Designing a nanobody against the RelE toxin

The target is the RelE toxin of the RelEB toxin-antitoxin system from Alphaproteobacteria.

Target sequence: MVERLVTVVETAQFLRRAKAVGLADAERAELVTALASDPAAGVPLGGGLYKMRFGRPGGGKSGGWRVLHFYRRQDLPVFLLSVFGKNEKANISTAERAALISLCDLIAEAYGRRA

Starting nanobody, numbered sequentially: QVQLQESGGGLVQAGGSLRLSCAASGRDSNFAAMGWFRQAPGKEREFVAAVTWSGGYKYYADSVKGRFTISRDNAKNTVFLQMNSLKPEDTAVYYCAGRKLVVGGGSYTSEGYWGKGTQVTVSS

Co-folded model of the target and the binder:
């Protein structure tokens, strides 16, 4: 069986959050590589949303960041949606979860639609 | 009954700008996400941009990043697409789309709604 690497897309929100929490370019590249190989990493939240821990090498016992991403199928990109620092609550509201699932459904429709 | 109505399409020269609008109307016309797709003749419909109601999450297709900006006025149930630096390749019918989340039995699904489309033609 040959496993295909999944395309990973960094959303504008994720990039703003990465800057805010100090997730630098090197750590972003490592995160992208990890998700391309293991897109279902972390805890599923429903609707294709996942929350995973991502830490720096040698970053201590509690790790570094919590990452929110979307993954549904191998033929769709993984979307990096947001990131939280270790001292932040990685919570999203019910309305925000609904909005993110709906956004991802819109995007997925473009990739899954054939004439 | 929910309806989506696009406006703002037209003919423009390459390098020009257009602003599309999509108004949602009818009962239960609050969408968790709204966005734009486009379809050129003989081609598959492609995603352009989308924005969420809550949290302000935006996503753009690579072909339009840096040139198009999506925004939403939740009070007016309207989404906008500001299209700058237009290219002949942007010529298409642009469709507004919206999705509402349906939650039941521990599952999350969404229902999609489409406008009738507005023509954008970019001449060289």
């Amino acid at each position: 069986m040959v496993e295909r690497l999944v395309t990973v897309v960094e959303t504008a929100q994720f990039l703003r959050r990465a800057k805010a929490v100090g997730l630098a370019d090197a750590e972003r590249a490592e995160l992208v590589t990890a998700l391309a190989s293991d897109p279902a990493a972390g805890v599923p939240l429903g609707g294709g949303l996942y929350k995973m821990r991502f830490g720096r090498p040698g970053g201590g016992k509690s790790g570094g960041w919590r990452v929110l991403h979307f993954y549904r199928r191998q033929d769709l990109p993984v979307f990096l949606l947001s990131v939280f620092g270790k001292n932040e609550k990685a919570n999203i509201s019910t309305a925000e979860r609904a909005a993110l699932i709906s956004l991802c459904d819109l995007i997925a429709e473009a990739y899954g639609r054939r004439a | 009954q929910v309806q989506l109505q696009e406006s703002g399409g037209g003919l423009v020269q390459a390098g020009g700008s257009l602003r599309l609008s999509c108004a949602a109307s009818g009962r239960d016309s609050n969408f968790a996400a709204m966005g734009w797709f486009r379809q050129a003749p003989g081609k598959e419909r492609e995603f352009v941009a989308a924005v969420t109601w809550s949290g302000g999450y935006k996503y753009y297709a690579d072909s339009v990043k840096g040139r198009f900006t999506i925004s939403r006025d939740n009070a007016k149930n309207t989404v906008f697409l500001q299209m700058n630096s237009l290219k002949p390749e942007d010529t298409a019918v642009y469709y507004c789309a919206g999705r509402k989340l349906v939650v039941g039995g521990g599952s999350y699904t969404s229902e999609g709604y489409w406008g009738k489309g507005t023509q954008v033609t970019v001449s060289s």

All structures and outcomes here come from computer prediction, and none from experiment.

Problem. The binder's Ala97 grazes target Leu106, and its Tyr108 rests on target Ile101. What do Ala97→Leu and Tyr108→Asn do together in CDR3?

Solution. The pair is expected to make little difference, so the starting design remains the baseline. Leu97 reaches target Leu106 and Glu109, and Asn108 meets Gly46 and Ile101. Extra contacts need not mean a better design.

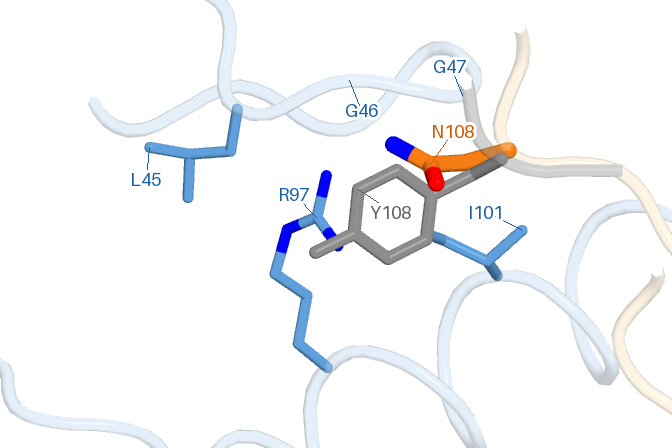
Tyr108→Asn near target Gly46 and Ile101, with the old side chain gray, the new one orange and target residues blue. Each close-up shows one of several predicted models, with close polar atoms joined by dashes; some don't hold up in repeat predictions, and the text doesn't count them.

Problem. Gly56 in CDR2 brushes target Arg16, while Leu101 in CDR3 lies against target Ala98 and Ile101. What follows from Gly56→Glu with Leu101→Ala?

Solution. This step is expected to help and becomes the baseline. The contacts do not explain why: Glu56 sits near the like charge of target Glu96, and Ala101 only skims Ala98 and Ser102. Neither substitution can be credited alone.

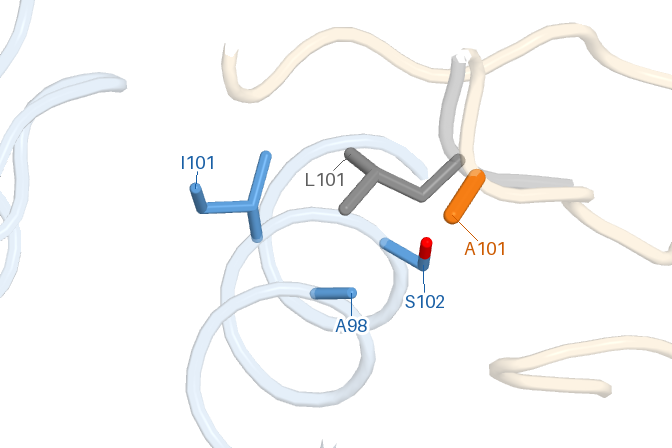
Leu101→Ala beside target Ala98, Ile101 and Ser102.

Problem. Tyr59 in CDR2 covers target Val9, Thr11, Phe79 and Ile107. Does removing its hydroxyl through Tyr59→Phe matter?

Solution. No real change is expected, and Tyr59 stays. Phenylalanine gives up target Val9 but adds Leu81 and Leu103, suggesting that either ring suits this largely hydrophobic patch.

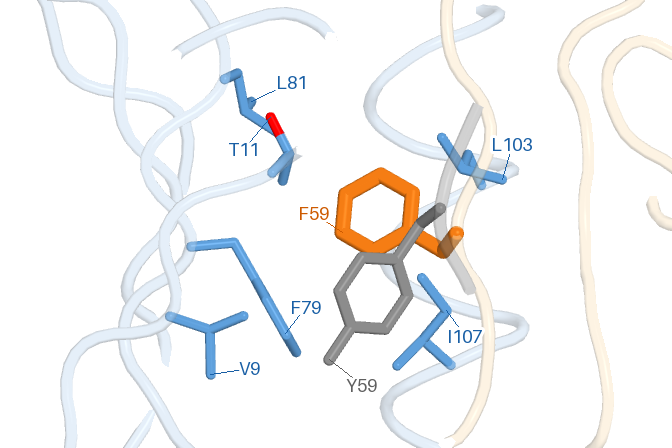
Tyr59→Phe among target Val9, Thr11, Phe79, Leu81, Leu103 and Ile107.

Problem. Ala32 in CDR1 makes faint contact with target Ala98, Ala99 and Ser102. How does Ala32→Arg fare?

Solution. Arginine is expected to help and joins the baseline. It settles against target Ala98 and Ser102, although a few contacts elsewhere disappear. With no salt bridge formed, the benefit probably comes from its long side chain covering small residues on the target helix.

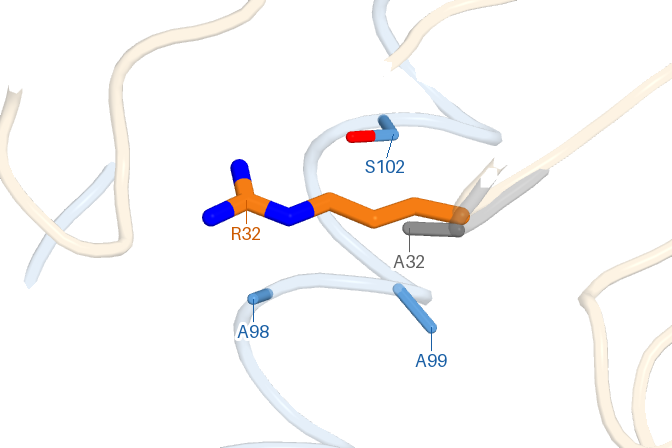
Ala32→Arg beside target Ala98, Ala99 and Ser102.

Problem. The binder's Val102, in CDR3, has no lasting contact with the target. What about the more polar Val102→Thr?

Solution. The expected effect is negligible, so valine remains. Threonine also stays clear of the target, and small contact gains and losses elsewhere seem to cancel.

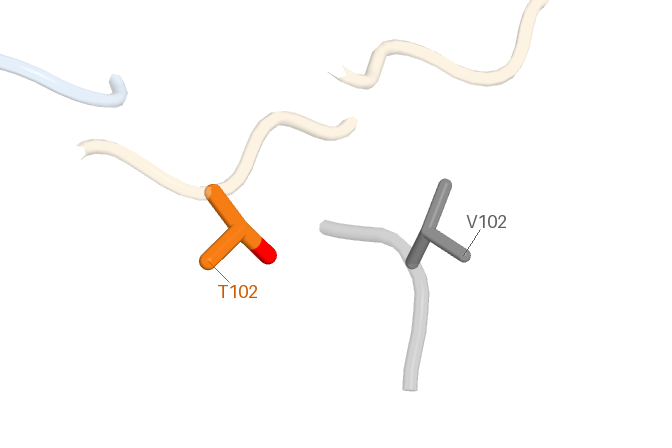
Val102→Thr, with the old binder overlaid on the new pose and no target residue close enough to draw.

Problem. Lys100 in CDR3 makes no consistent target contact either. What happens with Lys100→Asn?

Solution. It is expected to help, and Asn100 is carried forward. Asparagine only brushes target Ser102, but framework Arg45 gains a salt bridge to target Glu109, framework Phe47 meets target Leu106, and Arg32 shifts from target Ser102 to Ala99. The effect may be indirect, through how the binder seats itself.

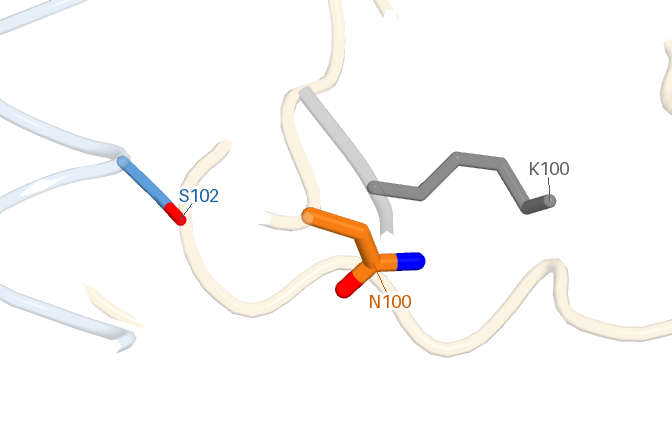
Lys100→Asn near target Ser102.

Problem. In CDR1, Arg32 contacts target Ala98 and Ala99, and Ala33 contacts Ser102 and Leu103. In CDR2, Ala50 meets target Leu106, and Tyr59 covers its hydrophobic patch. What comes of Arg32→Val, Ala33→Thr, Ala50→Trp and Tyr59→Phe?

Solution. The combination is expected to hurt badly and is dropped. No reliable binding arrangement emerges. Phe59 was tolerated earlier, so suspicion falls on shortening residue 32 or crowding the helix at 33 and 50, though none is isolated.

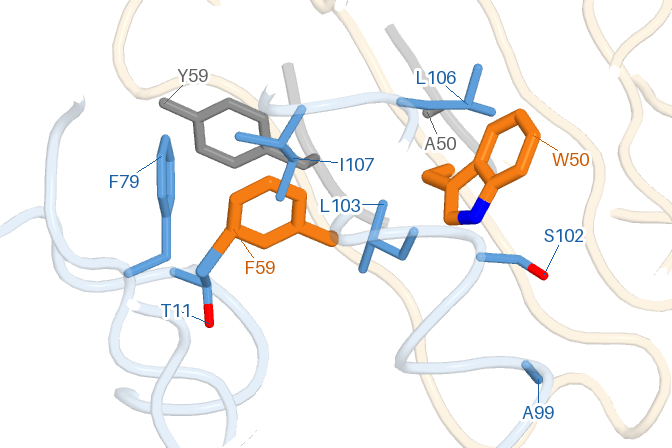
Tyr59→Phe and Ala50→Trp near target Phe79, Leu103, Leu106 and Ile107.

Problem. With Asn100 now nearby, the binder's Val102 still holds no target contact. How does Val102→Thr do here?

Solution. Again it is expected to be neutral, and the baseline stands. Threonine finds no partner on the target.

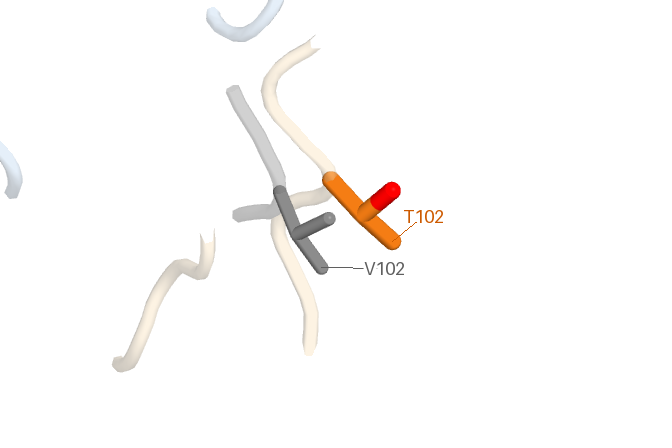
Val102→Thr, with no target residue within drawing range.

Problem. Gly106 in CDR3 has no stable contact. What does adding a side chain through Gly106→Leu do?

Solution. Little change is expected, and glycine stays. Leucine reaches target Leu45 and Gly46, and the binder's Arg99 gains a salt bridge to Asp105 and a backbone hydrogen bond to Ser102. Why these bring no clear advantage is not apparent.

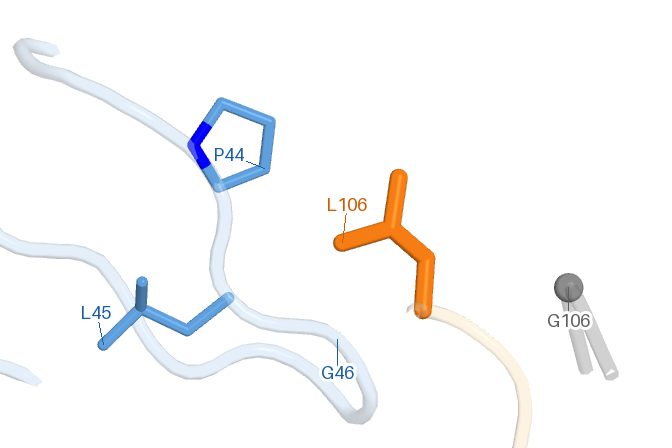
Gly106→Leu near target Pro44, Leu45 and Gly46, with the old binder overlaid on the new pose.

Problem. Ser110 in CDR3 hydrogen-bonds to target Asp105. What is the effect of Ser110→Gly?

Solution. The design is expected to do about as well, and serine is kept. The hydrogen bond goes, as does the salt bridge from binder Arg45 to target Glu109, so neither appears essential.

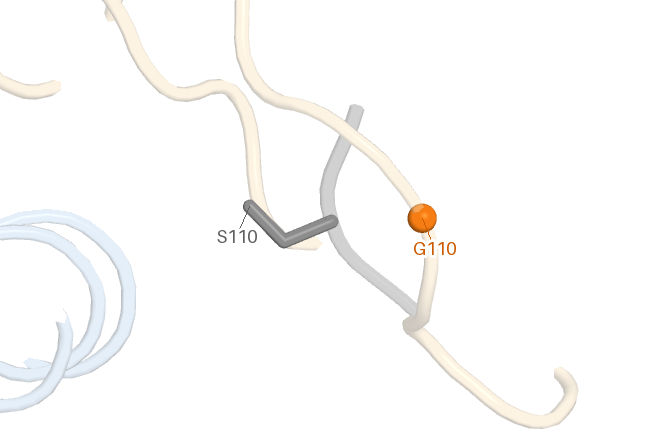
Ser110→Gly, with the old binder overlaid on the new pose and no target residue close enough to draw.

Problem. Phe31 in CDR1 and Gly106 and Gly112 in CDR3 lack steady contacts, while Tyr108 lies on target Gly46, Gly47 and Ile101. What do Phe31→Leu, Gly106→Leu, Tyr108→Val and Gly112→Asp do together?

Solution. They are expected to help, and all four enter the baseline. Val108 keeps tyrosine's partners, the binder's Leu106 meets target Leu45 and Gly46, and Ala101 gains target Ala98. Leu31 and Asp112 stay off the target. Since Gly106→Leu alone was neutral, the gain presumably needs at least one of the others.

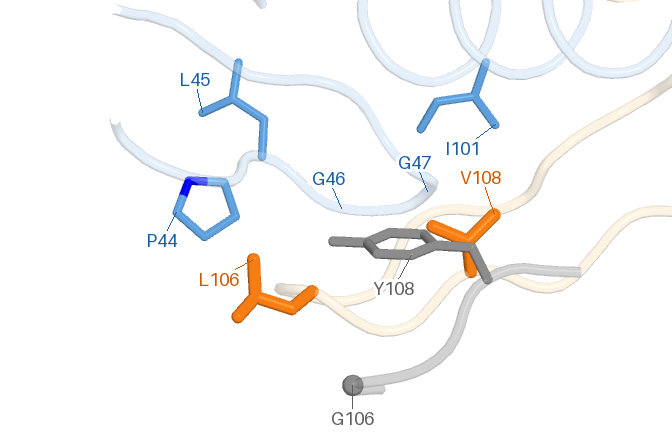
Tyr108→Val and Gly106→Leu beside target Leu45, Gly46, Gly47 and Ile101.

Problem. Neither Val102 nor Glu111 in CDR3 engages the target. What about Val102→Thr with Glu111→Ser?

Solution. No appreciable effect is expected, and neither is adopted. Both new residues remain out of contact, which probably explains the indifference.

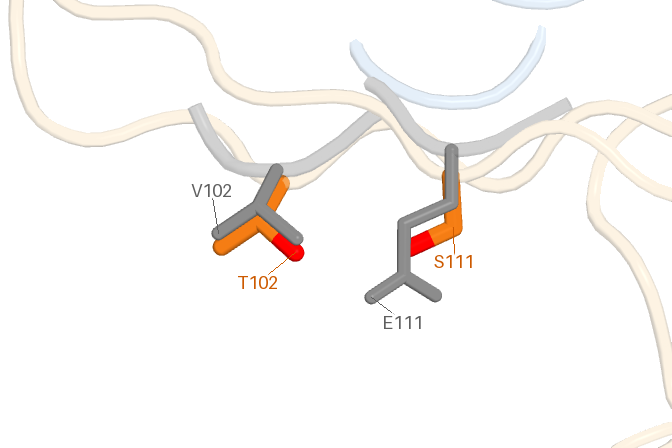
Val102→Thr and Glu111→Ser, with no target residue near enough to draw.

Problem. The binder's Ala50 touches target Leu106, and its Gly98 grazes it. Its Arg99 lies along target Ser102 and Leu106 and forms salt bridges with Asp105 and Glu109, while its own Leu106 meets target Leu45 and Gly46. What follows from Ala50→Glu, Gly98→Ser, Arg99→Phe and Leu106→Phe?

Solution. This step is expected to hurt severely, leaving no credible pose, and is discarded. Phenylalanine at 99 cannot form salt bridges, and Glu50 would put a charge against a leucine. Either could contribute, but the four cannot be separated.

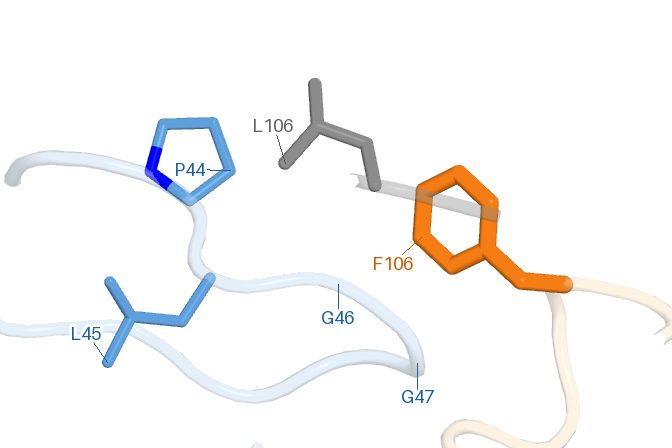
Leu106→Phe near target Pro44, Leu45, Gly46 and Gly47, overlaid on the baseline pose.

Problem. The binder's Val102 remains out of contact. What does Val102→Thr do alone on this baseline?

Solution. The expected outcome is essentially unchanged, and valine stays. Threonine touches nothing on the target, and binder Tyr57 loses a hydrogen bond to target Glu96 at no evident cost.

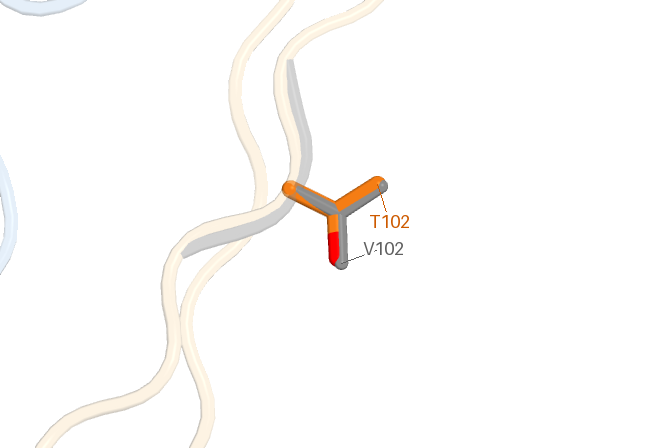
Val102→Thr, with no target residue close enough to show.

Problem. Gly35 in CDR1 lightly touches target Leu106. How does Gly35→Ile fare?

Solution. This single substitution is expected to hurt greatly and is not kept. The model no longer places the binder with confidence. Isoleucine suits leucine chemically, but there is probably no room for its branched side chain beneath the target helix.

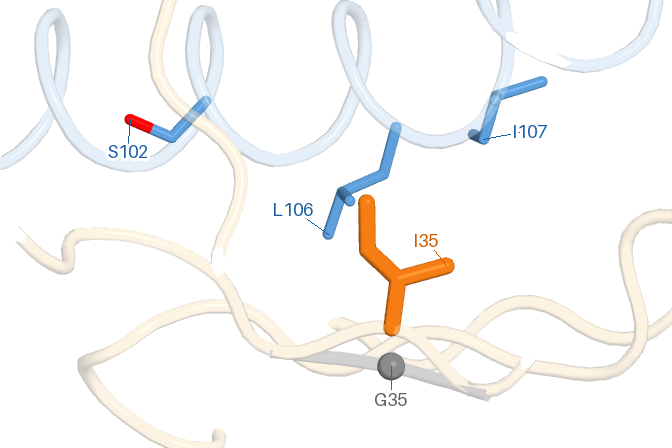
Gly35→Ile near target Ser102, Leu106 and Ile107, overlaid on the baseline pose.

Problem. In CDR2, Thr52 contacts target Ala99 and Leu103, Trp53 contacts Ala95, and Tyr59 covers Val9, Phe79 and Ile107. Arg99 in CDR3 pairs with target Asp105 and Glu109. What comes of Thr52→Gly, Trp53→Tyr, Tyr59→Lys and Arg99→Val?

Solution. A large loss is predicted: the set is expected to hurt, yields no dependable pose and is dropped. Lost packing at 52, a charge on the hydrophobic patch and lost salt bridges are all plausible causes.

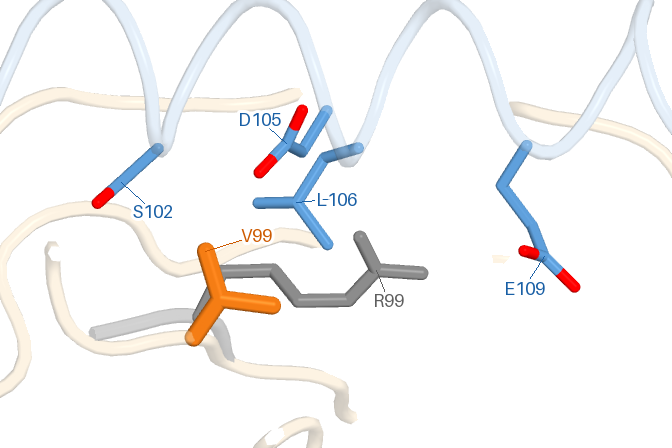
Arg99→Val near target Ser102, Asp105, Leu106 and Glu109, overlaid on the baseline pose.

The best design carries Phe31→Leu, Ala32→Arg, Gly56→Glu, Lys100→Asn, Leu101→Ala, Gly106→Leu, Tyr108→Val and Gly112→Asp. It is predicted to be far better than the start, with moderate confidence in its interface.

Final sequence: QVQLQESGGGLVQAGGSLRLSCAASGRDSNLRAMGWFRQAPGKEREFVAAVTWSGEYKYYADSVKGRFTISRDNAKNTVFLQMNSLKPEDTAVYYCAGRNAVVGGLSVTSEDYWGKGTQVTVSS

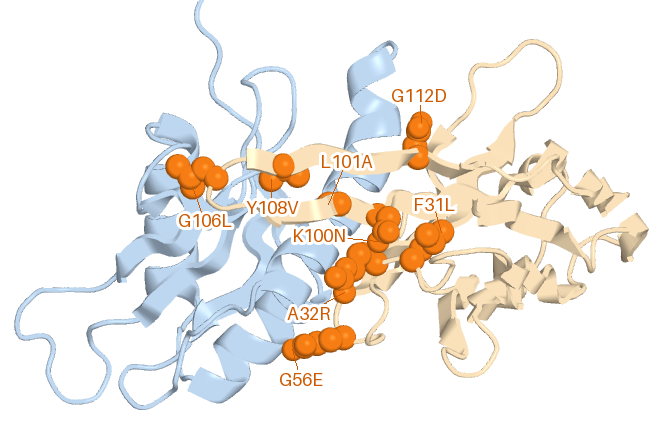
The final complex, with the target pale blue, the binder pale orange and side chains that differ from the start as orange spheres.

What does this target want? The predictions favor a binder that cradles the helix from target Thr94 to Ala110. They favor a long arginine at binder position 32 over the helix's alanines, an aromatic ring at 59 on the patch around target Phe79 and Ile107, and small residues at 33, 35 and 50, with framework Phe37 and Phe47 against target Leu106. Binder Arg99 complements target Asp105 and Glu109, and Asn100 is preferred to lysine. Binder positions 102, 108 and 110 tolerate the changes tried. The clearest thing to avoid is bulk at 35. Bulk or charge at 50, lysine at 59 and removal of Arg99 also look risky, though each was tried only alongside other substitutions.